# Nanobody substitutions against a LysR family substrate-binding protein from Staphylococcus saprophyticus

Target sequence: MEKQVLEGKVDLCLNTLTLWNKNIQYTQIYTEPIYLVVPPQHHLYKRIQQNELNSNEIMSLISHDHFIILKDRYGLKQIINKVLETYNIYPNIILETSNVDNVHRLAISTGVLTFIPSSSTEHNSDAIYVELNQSFTNTVVIGYNKLENLTKASDQFIDLTLKQFN

Starting nanobody: QVQLVESGGGLVQAGGSLRLSCAASGSTSNINLVGWYRQAPGKQRELVAVIVNGRDTEYADSVEGRSTISSDNAKNTVYLQLSSLKPEDTAVYYCNAIQLNLGEPPSREEYWGQGTQVTVSS

Co-folded model of the target and the binder:
Amino acid sequence: MEKQVLEGKVDLCLNTLTLWNKNIQYTQIYTEPIYLVVPPQHHLYKRIQQNELNSNEIMSLISHDHFIILKDRYGLKQIINKVLETYNIYPNIILETSNVDNVHRLAISTGVLTFIPSSSTEHNSDAIYVELNQSFTNTVVIGYNKLENLTKASDQFIDLTLKQFN
Amino acid sequence: QVQLVESGGGLVQAGGSLRLSCAASGSTSNINLVGWYRQAPGKQRELVAVIVNGRDTEYADSVEGRSTISSDNAKNTVYLQLSSLKPEDTAVYYCNAIQLNLGEPPSREEYWGQGTQVTVSS
Repeated sequence: MEKQVLEGKVDLCLNTLTLWNKNIQYTQIYTEPIYLVVPPQHHLYKRIQQNELNSNEIMSLISHDHFIILKDRYGLKQIINKVLETYNIYPNIILETSNVDNVHRLAISTGVLTFIPSSSTEHNSDAIYVELNQSFTNTVVIGYNKLENLTKASDQFIDLTLKQFN
Repeated sequence: QVQLVESGGGLVQAGGSLRLSCAASGSTSNINLVGWYRQAPGKQRELVAVIVNGRDTEYADSVEGRSTISSDNAKNTVYLQLSSLKPEDTAVYYCNAIQLNLGEPPSREEYWGQGTQVTVSS
């Protein structure tokens, strides 16, 4: 997406902030945490439910566990890869999917772990959502070319988007 | 040990339909995921569809609305129905099965079939 903005193919892009591009101006829309999803069938579920483990302890215990992993959509995979690297997790990936809503459902159905942004949690789920302790967040931004003046329509879109999320 | 045998491939004209079958034999208890993958010449193998515990399904964007994955537990067989076939659907289609052990430590067994050729003529 950012490549298309730099090439002038599009005026704006909506993306997850992963790497700074010096030729792109970024406007933050919102930030949300990343959760580990622990299904009821998972071997740590009861211990987590009973507050026997903090998030760092959980992350140290799941290094070789089974995961369903998101393919890169909106750059979210890069944040998940940083989590895996930081906690030395070498997951046994059973499926890669590009659909965030499906990844939650499939993890519940199989009993394996996944990571989702907080906006994808479900209040009526029996899964446990473990918030990560470090600054692993999904930061959603609007990007545009620094060297171009925005159209009036693009400026208004940015303003309305920011008002809706603030 | 699980063996997977695909069948149902062949030559079909664009717009046509095929039903692929993946028959499992051996120690087939606790197969959690069965997926269909495909590989066109010069391309990486890609997911087409998956069925989880005989119920939950996911489809690749390229075949959504044109495919249905289903299971027949009595026959230990998973089907992939493809319709409205296009020349870009030409590939070798592979069945994949995963048996999960969710204990401590967790483990898994993964099996692949030999593949079945699907060729869609324009």

Numbering is sequential along each chain. All structures and binding effects described here are computed, not measured.

The site spans the target's helical residues N102, R105, L106, S109 and T110 and neighboring loops. The nanobody's CDR2 meets the helix, CDR1 rests on target I94 and L95, and CDR3 reaches target H43, D65, H66, I94 and G111. Each design modifies the template, the best sequence so far, and is compared with it.

## N53->L/L100->D/S107->P

With N53->L/L100->D/S107->P, the modelled interaction gets much weaker, and no reliable pose emerges. In the template, binder N53 hydrogen-bonds to the target's S109 backbone, L100 lies against target H66 and I94, and the S107 backbone bonds to H66. Leucine lacks a polar side chain, aspartate brings charge to a hydrophobic contact, and proline has no backbone NH. Any of these could be responsible.

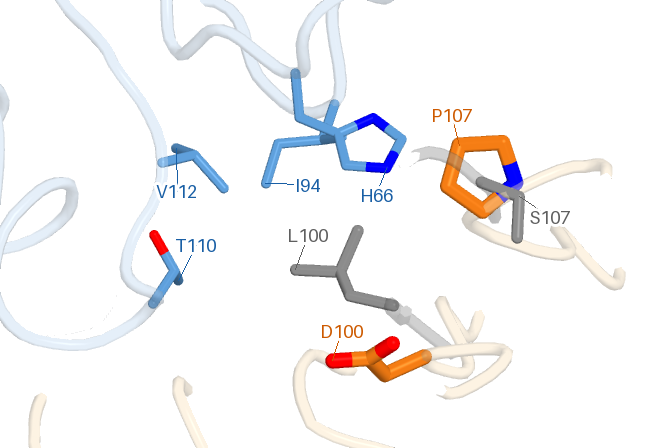
L100->D and S107->P overlaid on the template pose, with old side chains gray, new ones orange and target H66, I94, T110 and V112 blue. In every panel, a dashed line is a polar contact in that particular model; some don't hold up in repeat predictions, and the text doesn't count them.

## V52->M/S107->T

V52->M/S107->T is a far poorer predicted binder, with no dependable placement. Binder V52 sits against target L106, S109 and T110, where the longer methionine may not fit. Threonine's branch could also disturb the backbone bond from binder 107 to target H66.

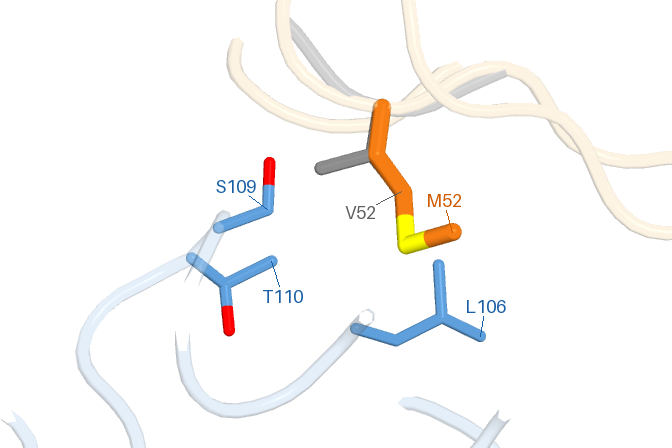
V52->M overlaid on the template pose beside target L106, S109 and T110.

## L33->W/E58->N

L33->W/E58->N leaves predicted binding about the same, and the template stays. Binder W33 covers target I94 and L95 as leucine did, although binder V50 loses touch with L95. N58 keeps the hydrogen bond to target T97 and contact with target L106, and trades packing on T97 for a bond to target N102. A negative charge at 58 appears dispensable in this setting.

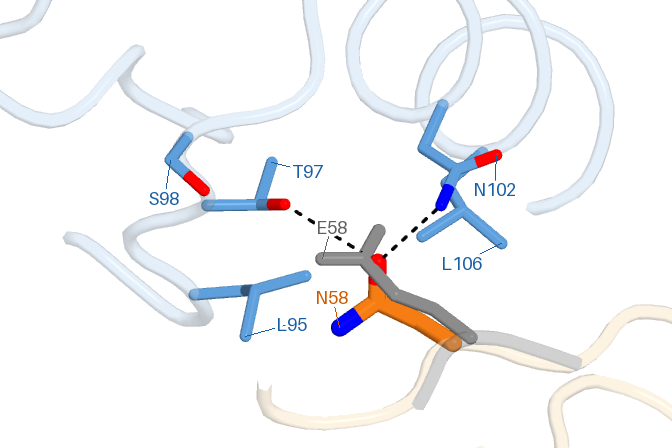
E58->N near target L95, T97, N102 and L106.

## R55->F/D56->R/L102->A

R55->F/D56->R/L102->A is computed to be strongly unfavorable and yields no trustworthy pose. Binder D56 forms a salt bridge with target R105 and a hydrogen bond with S109, so arginine there plausibly turns attraction into repulsion. Binder R55 only grazes S109, while alanine at 102 shortens the side chain resting on target G111. Their effects are not separated.

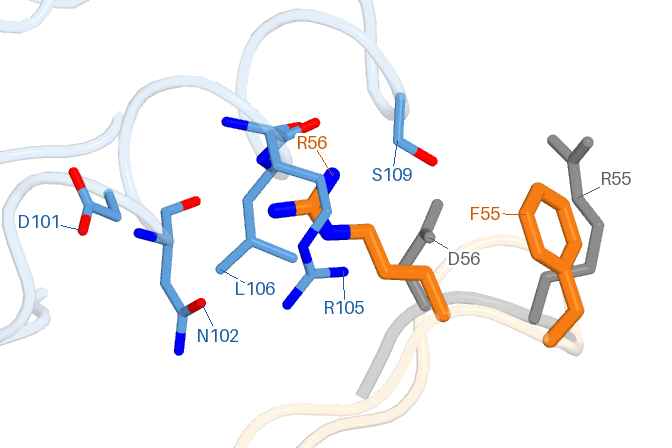
D56->R and R55->F overlaid on the template pose near target R105, L106 and S109.

## L100->I/L102->I

The modelled interaction weakens sharply with L100->I/L102->I. Binder 100 moves from target H66 and I94 to T110 and V112, while I102 keeps target G111 and adds Q41. Binder P106 reaches target H43, but the S107 backbone bond to H66 disappears. Branching close to the backbone may reshape CDR3 and loosen its hold on H66.

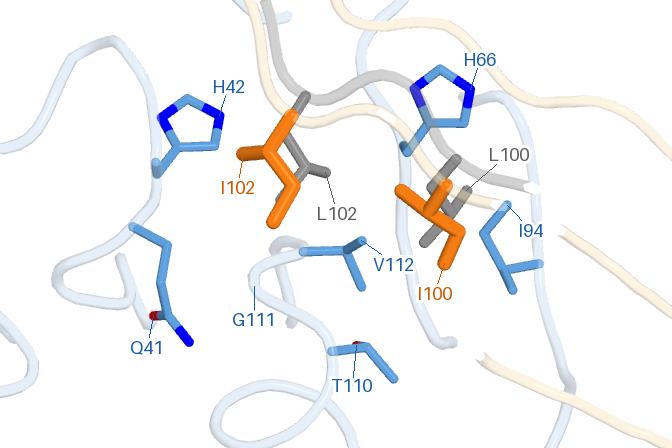
L102->I and L100->I among target Q41, H66, I94, T110, G111 and V112.

## L33->T/P106->L

L33->T/P106->L gives a much poorer predicted binder whose pose is uncertain. Threonine offers less hydrophobic surface than binder L33 does to target I94 and L95. Replacing binder P106, which touches target D65, also frees the CDR3 backbone. The pair does not reveal which matters.

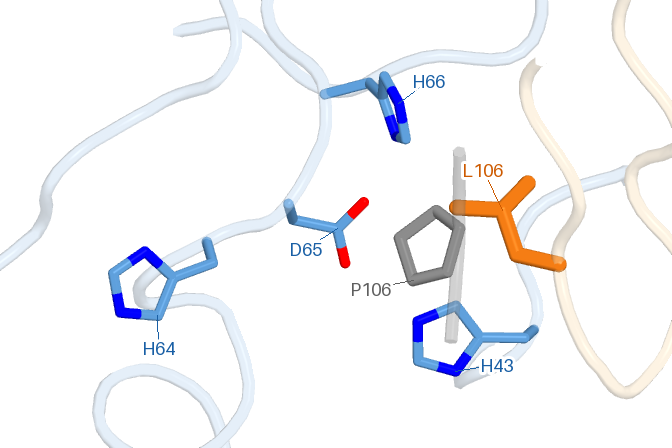
P106->L near target H43, H64, D65 and H66.

## R55->S/L100->W/P106->R

For R55->S/L100->W/P106->R, the modelled interaction is far weaker and no convincing pose is found. Binder R55 has little contact to lose. Tryptophan may be too bulky for L100's place against target H66 and I94, and any attraction between the new R106 and target D65 fails to rescue the combination.

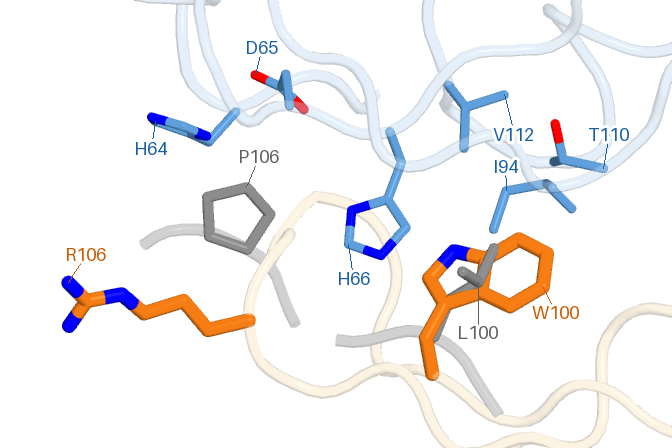
L100->W and P106->R near target D65, H66 and I94.

## T57->I/E58->R

T57->I/E58->R is computed to be highly unfavorable, without a reliable pose. Binder T57 bonds to target R105 through its backbone, which isoleucine could in principle preserve. Arginine at 58 is the likelier problem, since it puts a long, positive side chain where glutamate bonds to target T97 and lies against target L106.

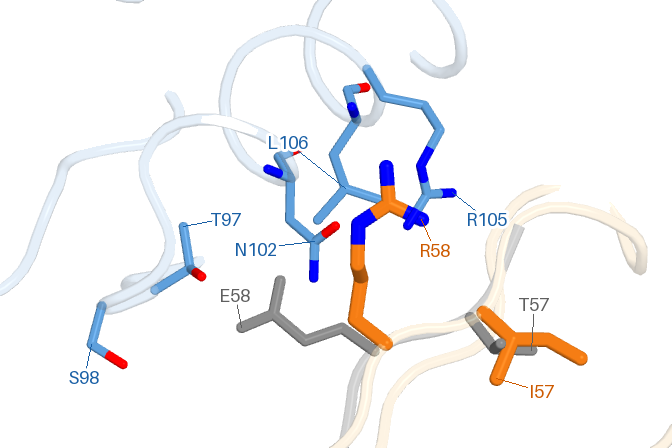
E58->R and T57->I overlaid on the template pose near target T97, N102, R105 and L106.

## P105->D/P106->L/E110->D

P105->D/P106->L/E110->D is a better predicted binder and becomes the template. Binder L106 retains proline's contact with target D65 and adds packing and a backbone hydrogen bond to H66. The binder's N101 backbone also bonds to H66, and D56 settles against target S109, although R108 loses its H66 contact. Binder 105 and 110 have no persistent target contact before or after.

Removing both prolines may let CDR3 fit more closely around H66, though no single substitution can be credited. The result also suggests that L33->T contributed to the earlier loss with P106->L.

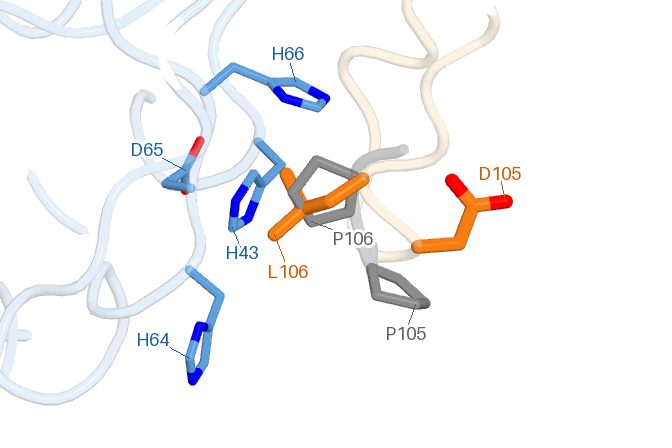
P106->L and P105->D near target H43, H64, D65 and H66.

## D56->L/S107->G

Predicted binding is essentially unchanged by D56->L/S107->G, which is not retained. Binder 56 gives up its salt bridge to target R105 and its contacts with S109, and instead lies against target R105 and L106. The binder's T57 backbone bond switches from R105 to target N102, on which binder E58 no longer packs. G107 preserves the backbone bond to target H66. Hydrophobic contact seems able to offset the lost salt bridge.

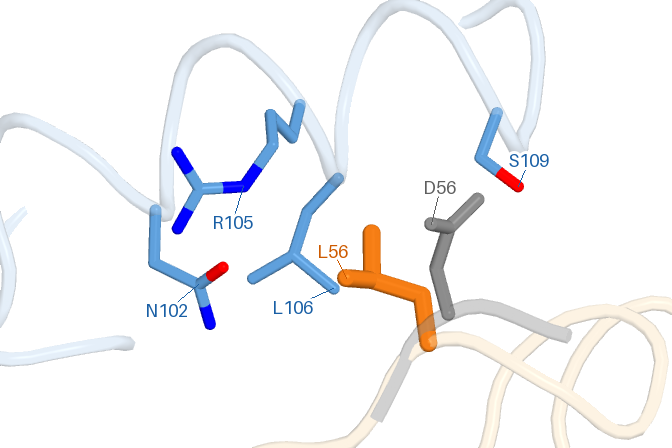
D56->L beside target N102, R105, L106 and S109.

## E58->D/E109->Y

With E58->D/E109->Y, the modelled interaction gets stronger, and both substitutions enter the template. In the preceding template, binder E58 packs against target T97, N102 and L106 but hydrogen-bonds only to N102. D58 bonds to both T97 and N102 while still touching N102 and L106, so the shorter acid may suit this spacing better. Binder 109 has no lasting target contact in either form, but an indirect contribution is possible.

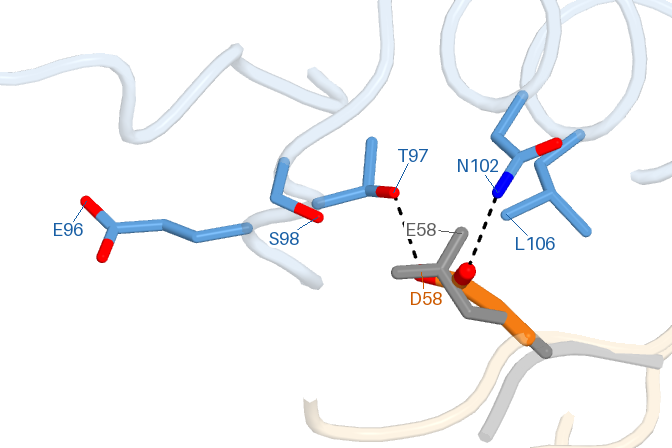
E58->D beside target T97, N102 and L106.

## V52->Q/R108->F

V52->Q/R108->F is a far poorer predicted binder and has no well-defined pose. Glutamine places a longer, polar group in binder V52's seat on the target helix. Binder R108 now hydrogen-bonds to target N92 and the I93 backbone while lying along I94. Phenylalanine could keep the packing but not those bonds.

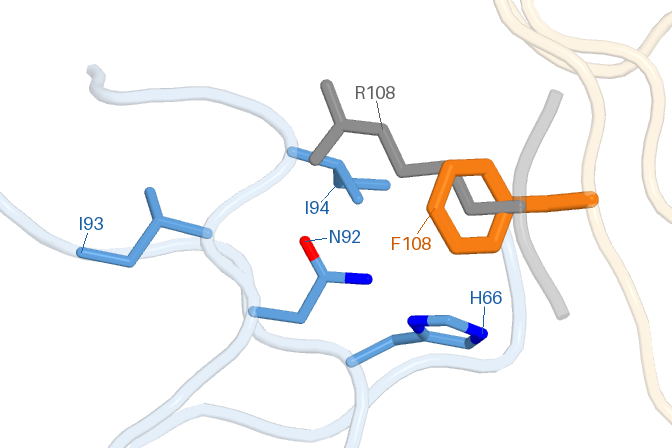
R108->F overlaid on the template pose near target H66, N92, I93 and I94.

## D56->N/D58->Y/L100->Y

D56->N/D58->Y/L100->Y greatly weakens the modelled interaction, leaving the pose unresolved. Asparagine removes the charge facing target R105, although D56->L suggests that this alone need not be costly. The tyrosines may crowd binder 58's place at target T97 and N102, and binder 100's at target H66 and I94.

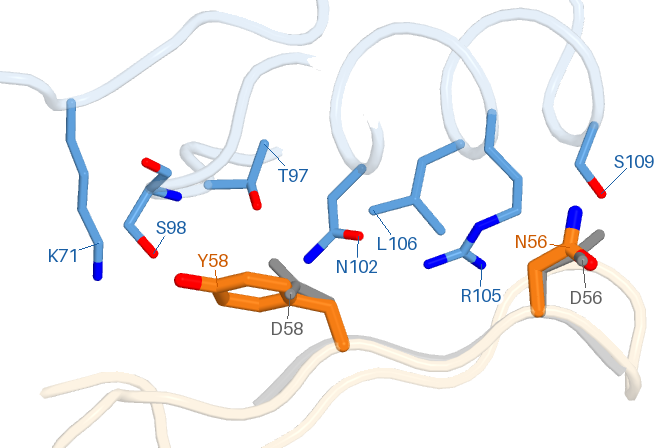
D58->Y and D56->N overlaid on the template pose near target T97, N102, R105 and S109.

## D58->N/L102->D/G103->K

D58->N/L102->D/G103->K is computed to be very unfavorable, and no credible pose results. Asparagine could still bond to target T97 and N102. In CDR3, aspartate replaces the leucine resting on target G111, and lysine replaces a glycine that skims target H43. Added charge or lost flexibility may disrupt the loop.

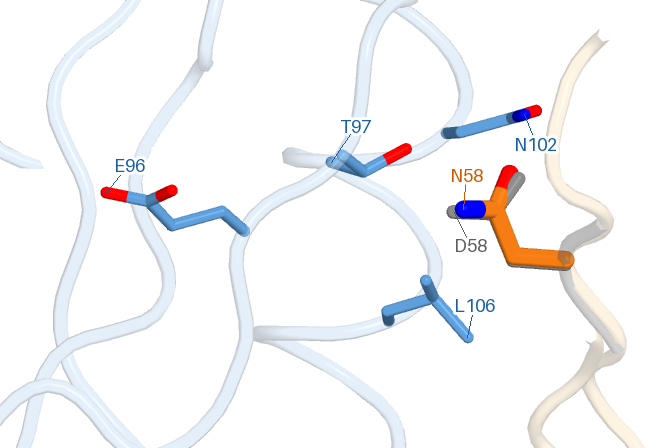
D58->N overlaid on the template pose near target E96, T97, N102 and L106.

## N32->Y/D58->N

N32->Y/D58->N makes a much poorer predicted binder. Binder Y32 packs against target T110, which asparagine scarcely reached, and binder L33 gains contact with target I94. N58 keeps the bonds to target T97 and N102 and contact with L106, losing only its packing on N102. These small shifts do not explain so large a drop.

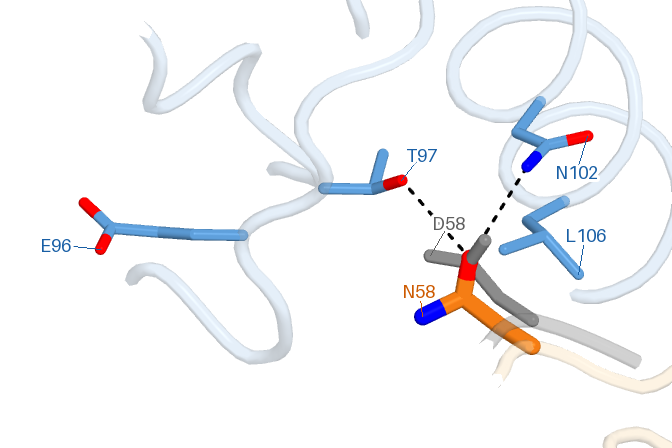
D58->N beside target E96, T97, N102 and L106.

## L102->Y/R108->A

The modelled interaction gets weaker with L102->Y/R108->A. Binder Y102 leaves target G111 for Q41 and T110, bonding to the T110 backbone. A108 loses arginine's bonds to target N92 and I93 and only brushes H66 and I94. Binder L100 also loses H66 and I94, and N101 its bond to H66, suggesting that the new contacts do not compensate for a displaced CDR3.

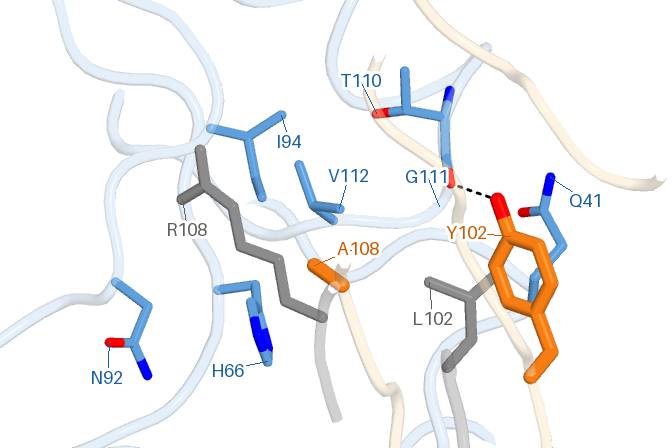
L102->Y and R108->A among target Q41, H66, N92, I94, T110 and G111.

## R55->K/L100->I

R55->K/L100->I has little net effect on predicted binding and is not kept. Binder 55 loses its marginal contact with target S109, while I100 holds target H66 and I94 as leucine does. Binder D56 gains packing on target R105, and binder L102 forms a backbone-to-backbone bond with target H43. The earlier loss with L100->I may therefore reflect L102->I or the proline-containing loop.

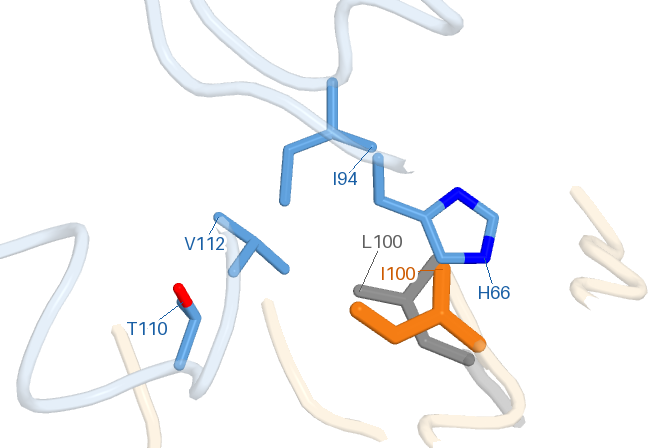
L100->I beside target H66, I94, T110 and V112.

## The final design

The best design carries E58->D/P105->D/P106->L/E109->Y/E110->D. It is a far better predicted binder than the starting nanobody, and its interface is modelled with confidence.

Final sequence: QVQLVESGGGLVQAGGSLRLSCAASGSTSNINLVGWYRQAPGKQRELVAVIVNGRDTDYADSVEGRSTISSDNAKNTVYLQLSSLKPEDTAVYYCNAIQLNLGEDLSRYDYWGQGTQVTVSS

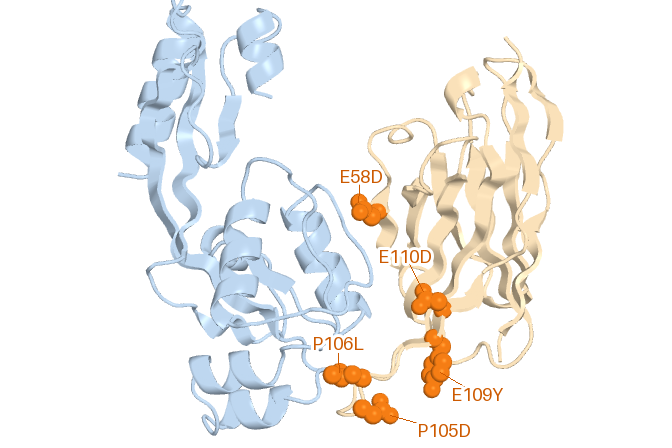
The final complex, with the target pale blue, the binder pale orange and side chains that differ from the start shown as orange spheres.

## What the predictions favor

Along the target helix, the predictions favor a compact hydrophobic residue at binder 52, a hydrogen-bonding N53, and aspartate at 58 to bridge target T97 and N102. Binder 56 can meet target R105 with either aspartate or leucine. Target L95 is covered by binder L33, V50 and framework L47, with tryptophan also tolerated at 33.

In CDR3, they favor backbone bonds from binder 101, 106 and 107 to target H66, with D105 and L106 in place of the prolines. Binder 100 suits an aliphatic side chain against target H66 and I94, binder 102 leucine against G111, and binder 108 arginine for N92, I93 and I94.

Poorer predicted binders carry longer side chains at binder 52, arginine at 56 or 58, aromatic or acidic residues at 100, or replacements of L102 or R108. Each of these appears only alongside other substitutions, so they are changes to treat with caution, not proven individual causes.